# Reading a nanobody interface through its mutants

A phenylalanine sits on a helix of our target, the antitoxin component of a toxin-antitoxin system. Its nonpolar ring belongs to a site that also offers aliphatic, polar and charged side chains to a nanobody.

The target sequence: MNDIVINKIQSIQRCIERARQEYRSDPDGFAVNHTLQDAAVLNVLRACEQAIDLANHVIHTYKMGIPTASTESFDLLLAKHVIDVALSEKLKQMVHFRNIVIHQYQRMDIEIVTSVIVSGLDDLVQFGDRVKEFIGER

The starting nanobody: QVQLVESGGGLVQPGGSLRLSCAASGFTVSDYLMIWVRQAPGKGPEWIAYIWNDAAKNRDDSTKGRFTISRDNAKNTLYLQMTSLKPEDTALYYCARYDFARNSLGYRGPGTQVTVSS

Every structure and binding outcome here is predicted, and none is measured. Each mutant is built on the best design so far, called the baseline, and compared with it. Mutations are always in the binder, whose binding loops are CDR1, CDR2 and CDR3.

## 1. Tyr32 to Gln and Asn53 to Thr

Tyr32 in CDR1 hydrogen-bonds to target Glu89 and rests on Gln93, while Asn53 in CDR2 bonds to the backbone of target Ser119. Are Tyr32 to Gln and Asn53 to Thr likely to strengthen binding?

No, they are predicted to weaken it greatly, and no reliable pose emerges. Lost hydrogen bonds may be responsible, but neither mutation can be singled out.

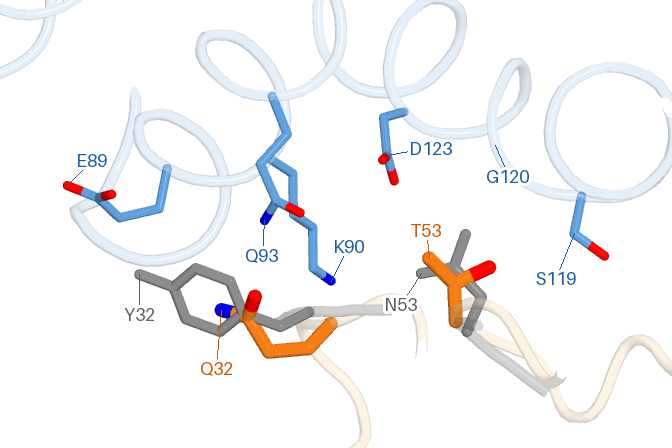
Tyr32 to Gln and Asn53 to Thr near target Glu89 and Ser119, with old side chains gray, new ones orange and target residues blue. Here and below, any dashes link polar atoms that lie close in one sampled model; the text goes by what most predictions agree on, which may be fewer bonds.

## 2. Ala101 to Glu

Ala101 in CDR3 lies against target His96. Does Ala101 to Glu favor binding or disfavor it?

Neither, the prediction suggests. Glutamate keeps the histidine contact without forming a salt bridge. Elsewhere, new packing may offset losses such as the bridge from binder Arg59 to target Asp109. Alanine stays.

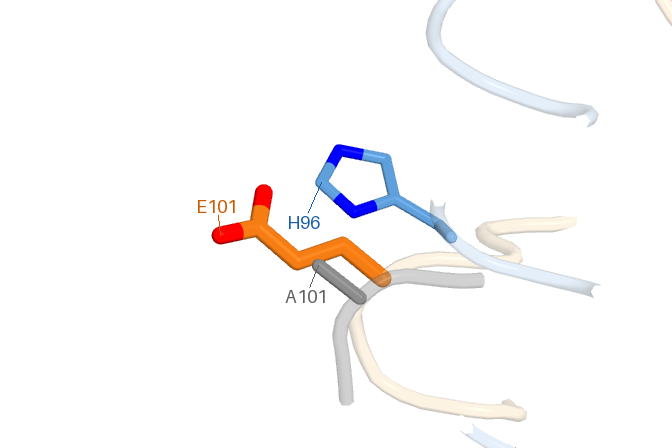
Ala101 to Glu beside target His96.

## 3. Trp52 to Ala

Trp52 in CDR2 covers target Gly120. Does Trp52 to Ala make this a better binder?

No, a worse one in the model. Alanine only grazes target Ser119. Glycine leaves room on a helix surface, and a methyl group is probably too small to fill it.

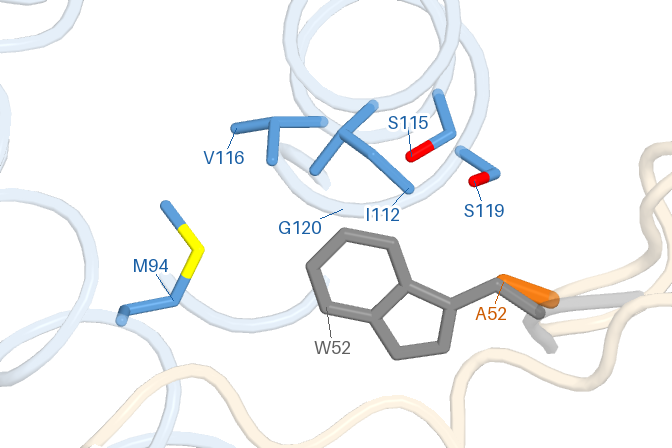
Trp52 to Ala near target Ser119 and Gly120.

## 4. Tyr32 to Trp

Tyr32 meets target Glu89 and Gln93. Does Tyr32 to Trp strengthen binding?

No, predicted binding stays about the same, and tyrosine is kept. Tryptophan loses the hydrogen bond to Glu89 but still leans on Gln93, suggesting that aromatic packing can suffice here.

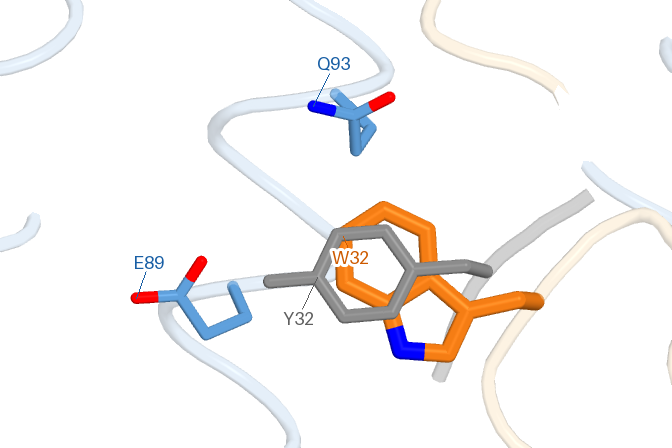
Tyr32 to Trp beside target Glu89 and Gln93.

## 5. Phe100 to Leu

Phe100 in CDR3 nestles among target Gln93, His96, Phe97, Met108 and Ile112. True or false: Phe100 to Leu would cost some binding?

True, predicted binding falls, and the mutant cannot be placed with confidence. Leucine is hydrophobic too, so the ring's size and flat shape probably matter.

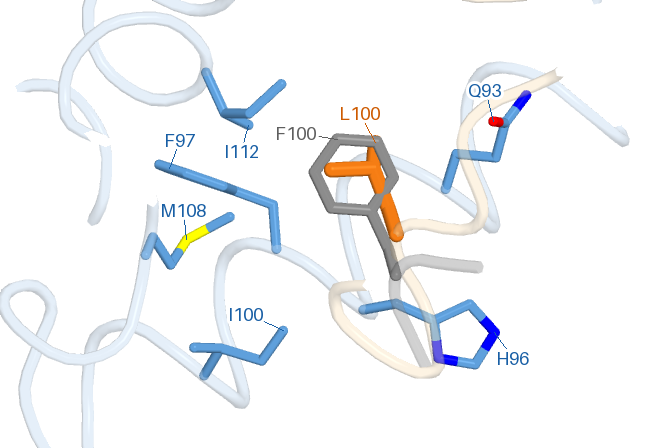
Phe100 to Leu among target His96, Phe97, Met108 and Ile112.

## 6. Asn103 to Tyr

Asn103 in CDR3 touches target Ile100. Would Asn103 to Tyr be worth keeping?

No, modelled binding declines. Tyrosine adds packing against target Met108 and hydrogen bonds to the backbone from Arg107 to Asp109. However, binder Asp31, Leu33 and Tyr50 all lose interactions, so accommodating the ring may disturb the wider fit.

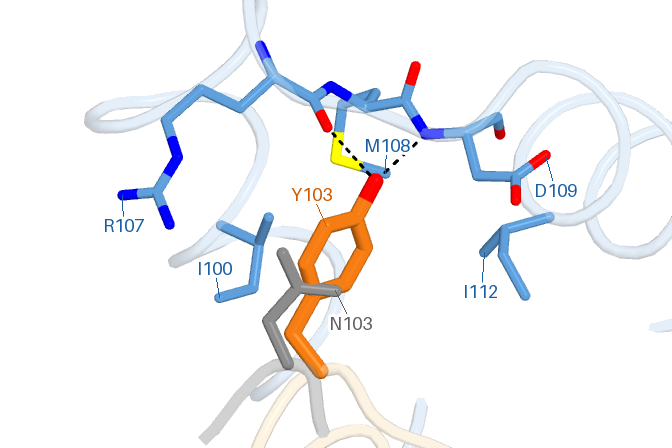
Asn103 to Tyr near target Ile100, Arg107, Met108 and Asp109.

## 7. Lys57 to Phe

Lys57 in CDR2 lies along target Glu111 and forms a salt bridge with it. Is Lys57 to Phe likely to strengthen binding?

Yes, predicted binding improves, and this mutant becomes the baseline. The ring settles against target Ser115 and Val118, while binder Asn103 gains a hydrogen bond to the backbone of target Arg107. Covering nonpolar surface plausibly pays more than a salt bridge that competes with water.

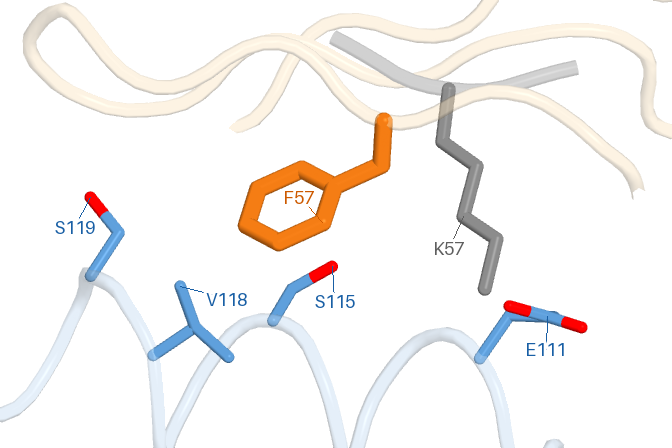
Lys57 to Phe near target Glu111, Ser115 and Val118.

## 8. Asp99 to Phe and Phe100 to Trp

In CDR3, Asp99 has no consistent target contact, while Phe100 occupies its pocket, which now includes target Val116. Do Asp99 to Phe and Phe100 to Trp favor binding or disfavor it?

They strongly disfavor it in the prediction, leaving no dependable pose. Tryptophan may crowd the pocket, or replacing aspartate may reshape the loop. This mutant cannot separate the two.

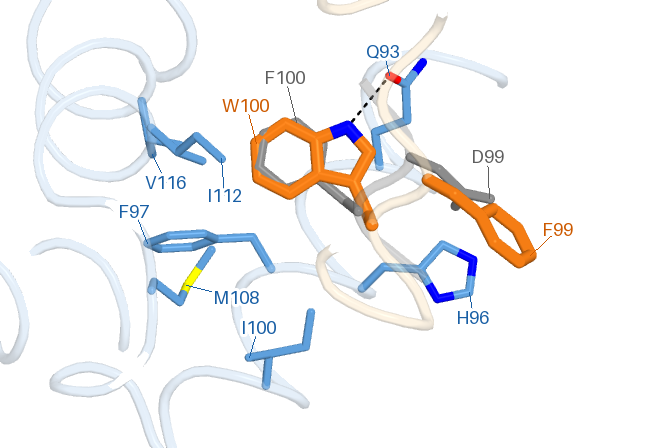
Asp99 to Phe and Phe100 to Trp near target Phe97, Met108 and Val116.

## 9. Phe100 to His

Phe100's partners include the nonpolar target residues Phe97, Met108, Ile112 and Val116. Does Phe100 to His make a better binder?

No, it is predicted to make a far worse one, with no convincing placement. Histidine keeps a flat ring, but its polar nitrogens are probably costly to bury here.

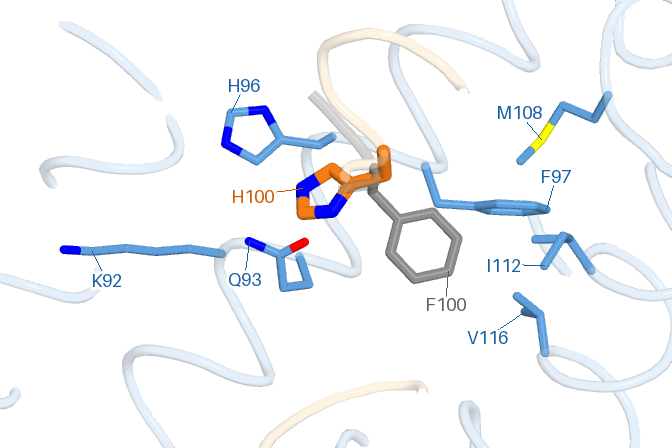
Phe100 to His, overlaid on the baseline pose, near target Phe97, Met108 and Ile112.

## 10. Phe100 to Leu, with Phe57 present

Phe100 spans the pocket from target Gln93 to Val116. Does Phe100 to Leu strengthen binding on this baseline?

No, computed binding gets much weaker. Leucine touches target Gln93 and Phe97 but loses His96, Met108, Ile112 and Val116. It seems unable to bridge both sides of the pocket.

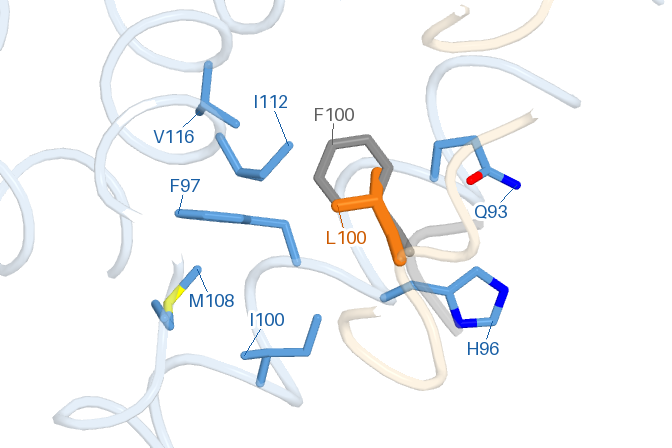
Phe100 to Leu among target Gln93, Phe97, Ile112 and Val116.

## 11. Tyr50 to Ala and Tyr98 to Asn

Tyr50 in CDR2 presses against target Glu111, and Tyr98 in CDR3 against target Ile112. True or false: Tyr50 to Ala with Tyr98 to Asn would cost binding?

True, the predicted loss is large, and the pose becomes uncertain. Removing both rings probably strips packing from this helix, though each mutation's share is unknown.

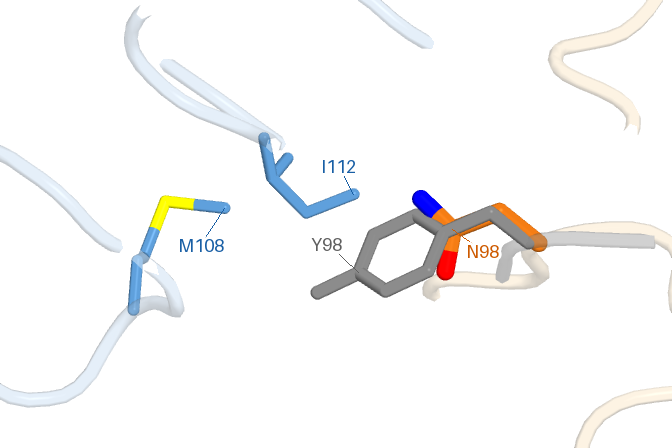
Tyr98 to Asn, overlaid on the baseline pose, near target Met108 and Ile112.

## 12. Asn103 to Thr

Asn103 now touches target Ile100 and Met108 and bonds to the Arg107 backbone. Would Asn103 to Thr be worth adopting?

No, expected binding declines. Only the Ile100 contact survives, perhaps because threonine's hydroxyl cannot reach as far as asparagine's amide.

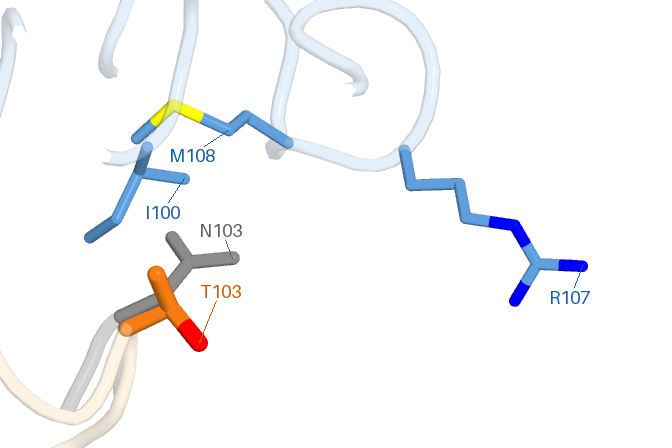
Asn103 to Thr near target Ile100, Arg107 and Met108.

## 13. Asn103 to Gly

The same asparagine links target Ile100 with Arg107 and Met108. Is Asn103 to Gly likely to strengthen binding?

No, it is predicted to weaken it. Glycine merely brushes Ile100, and a new salt bridge from binder Arg59 to target Glu111 does not compensate. Together with tyrosine and threonine, this suggests that the position suits a compact amide.

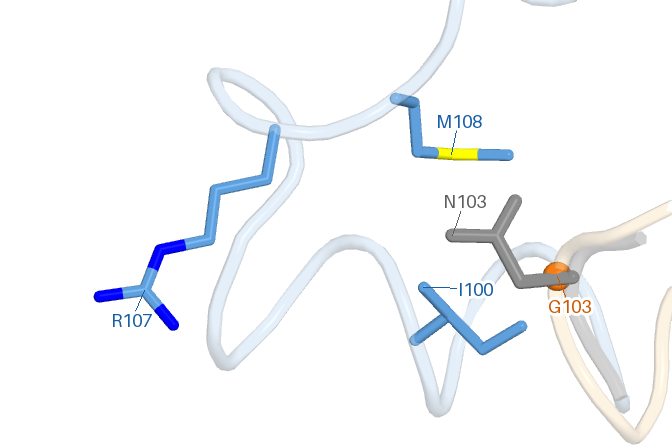
Asn103 to Gly near target Ile100, Arg107 and Met108.

## 14. Trp52 to Thr

In this baseline, Trp52 contacts target Met94, Ser115, Val116 and Gly120, and its backbone bonds to Ser119. Does Trp52 to Thr favor binding or disfavor it?

It heavily disfavors it in the model, which finds no trustworthy pose. Like alanine, threonine probably offers too little nonpolar bulk, and its hydroxyl may add a burial penalty.

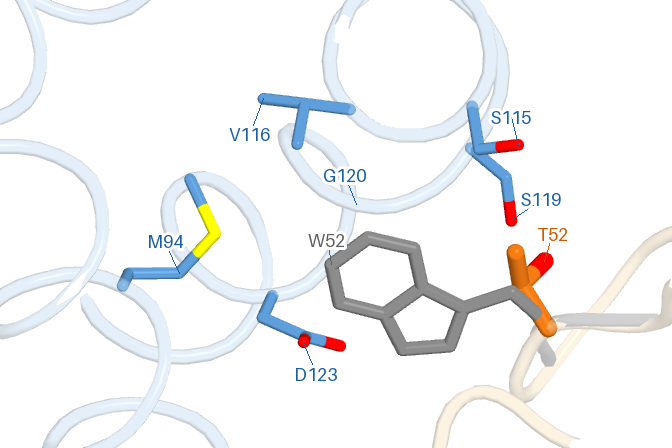
Trp52 to Thr, overlaid on the baseline pose, near target Met94, Val116 and Gly120.

## 15. Asp54 to Gly and Ala101 to Glu

Asp54 in CDR2 makes no lasting target contact, and Ala101 touches target His96. Do Asp54 to Gly and Ala101 to Glu make a better binder?

No, a worse one by prediction. Gly54 stays out of steady contact, Glu101 still meets His96, and binder Asp31 gains a salt bridge to target Lys90, so the contacts do not explain the decline. Glu101 alone is neutral on the starting design, which tentatively points to glycine loosening CDR2.

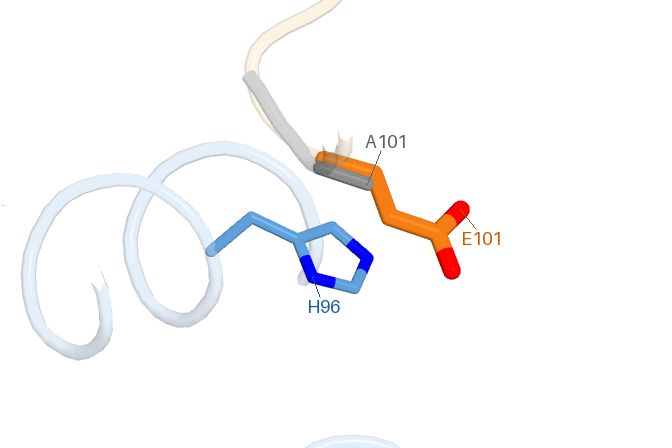
Ala101 to Glu beside target His96.

## 16. Trp52 to Ile and Tyr98 to Phe

Trp52 covers the patch around target Gly120, and Tyr98 rests on target Ile112. Do Trp52 to Ile and Tyr98 to Phe strengthen binding?

Yes, predicted binding strengthens, and both join the baseline. Ile52 keeps target Ser115, Gly120 and the bond to Ser119, but gives up Met94 and Val116. Phe98 stays on Ile112, while binder Phe100 loses target Gln93.

Isoleucine may supply enough nonpolar bulk where alanine and threonine do not, and phenylalanine may be easier to bury than tyrosine. No new contact explains the gain, and neither mutation can take sole credit.

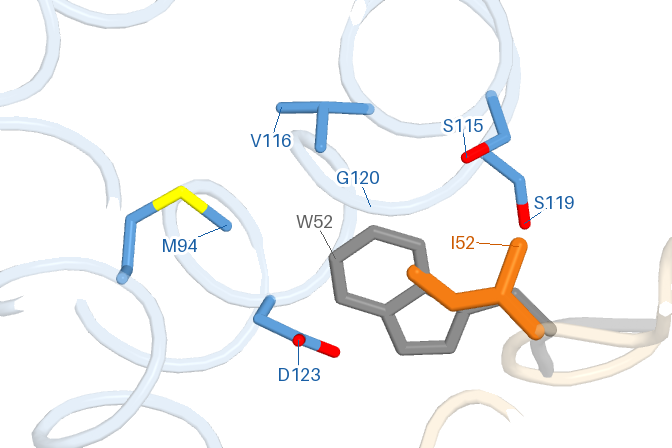
Trp52 to Ile near target Ser115, Ser119 and Gly120.

## 17. Asp31 to Tyr

Asp31 in CDR1 touches target Ala86, and its backbone bonds to target Gln93. True or false: Asp31 to Tyr would cost binding?

False, it gains predicted binding and enters the baseline. Tyrosine keeps both interactions and also lies against target Glu89. It probably helps by covering more helix and removing a negative charge near that glutamate.

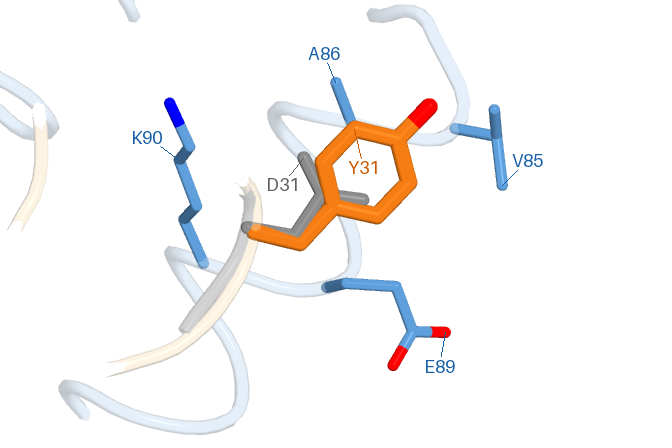
Asp31 to Tyr near target Ala86 and Glu89.

## 18. Phe100 to Lys

Phe100 now sits among target His96, Phe97, Met108, Ile112 and Val116. Would Phe100 to Lys be worth keeping?

No, computed binding drops sharply, with no credible pose. Lysine likely loses the ring's fit while bringing a charge into a largely hydrophobic pocket.

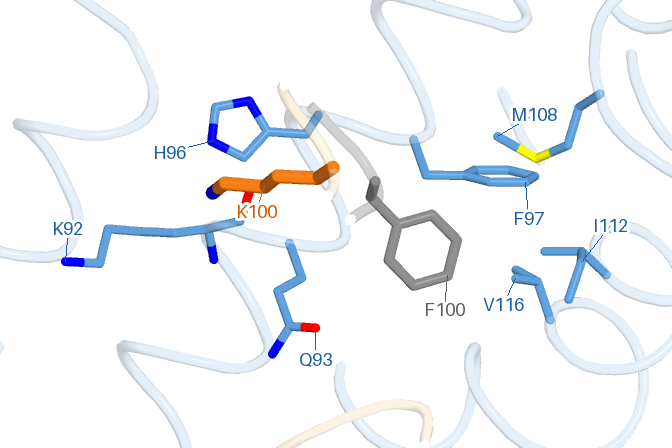
Phe100 to Lys, overlaid on the baseline pose, near target His96, Phe97 and Val116.

## What this target wants

The best design is mutant 17, predicted to bind far better than the start, with a confidently modelled interface. It carries Asp31 to Tyr, Trp52 to Ile, Lys57 to Phe and Tyr98 to Phe.

Its sequence: QVQLVESGGGLVQPGGSLRLSCAASGFTVSYYLMIWVRQAPGKGPEWIAYIINDAAFNRDDSTKGRFTISRDNAKNTLYLQMTSLKPEDTALYYCARFDFARNSLGYRGPGTQVTVSS

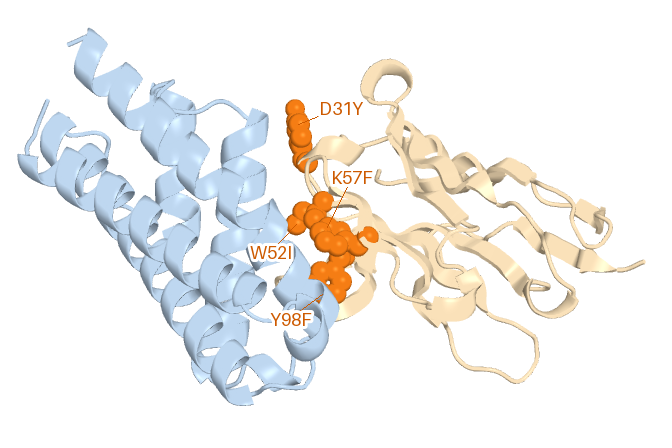
The final complex, with the target pale blue, the binder pale orange and side chains that differ from the start as orange spheres.

The predictions favor a hydrophobic center built on binder Phe100, which outperforms every replacement tried in the pocket around target Phe97. Along the target helix from Glu111 to Gly120, they favor phenylalanine at binder position 57, a substantial nonpolar side chain at 52, and rings at 50 and 98, although those rings are only removed together.

Around that center, they favor tyrosine at 31 and an aromatic at 32, both facing target Glu89, and asparagine at 103 for the target's Arg107 backbone. The final model also retains polar links from binder Asn53 to target Lys90, Ser119 and Asp123, and a salt bridge from binder Arg59 to target Asp109.

They disfavor leucine or a polar or charged residue at 100, small side chains at 52, and either shrinking Asn103 or swapping it for a bulky tyrosine, even though that ring makes more local contacts.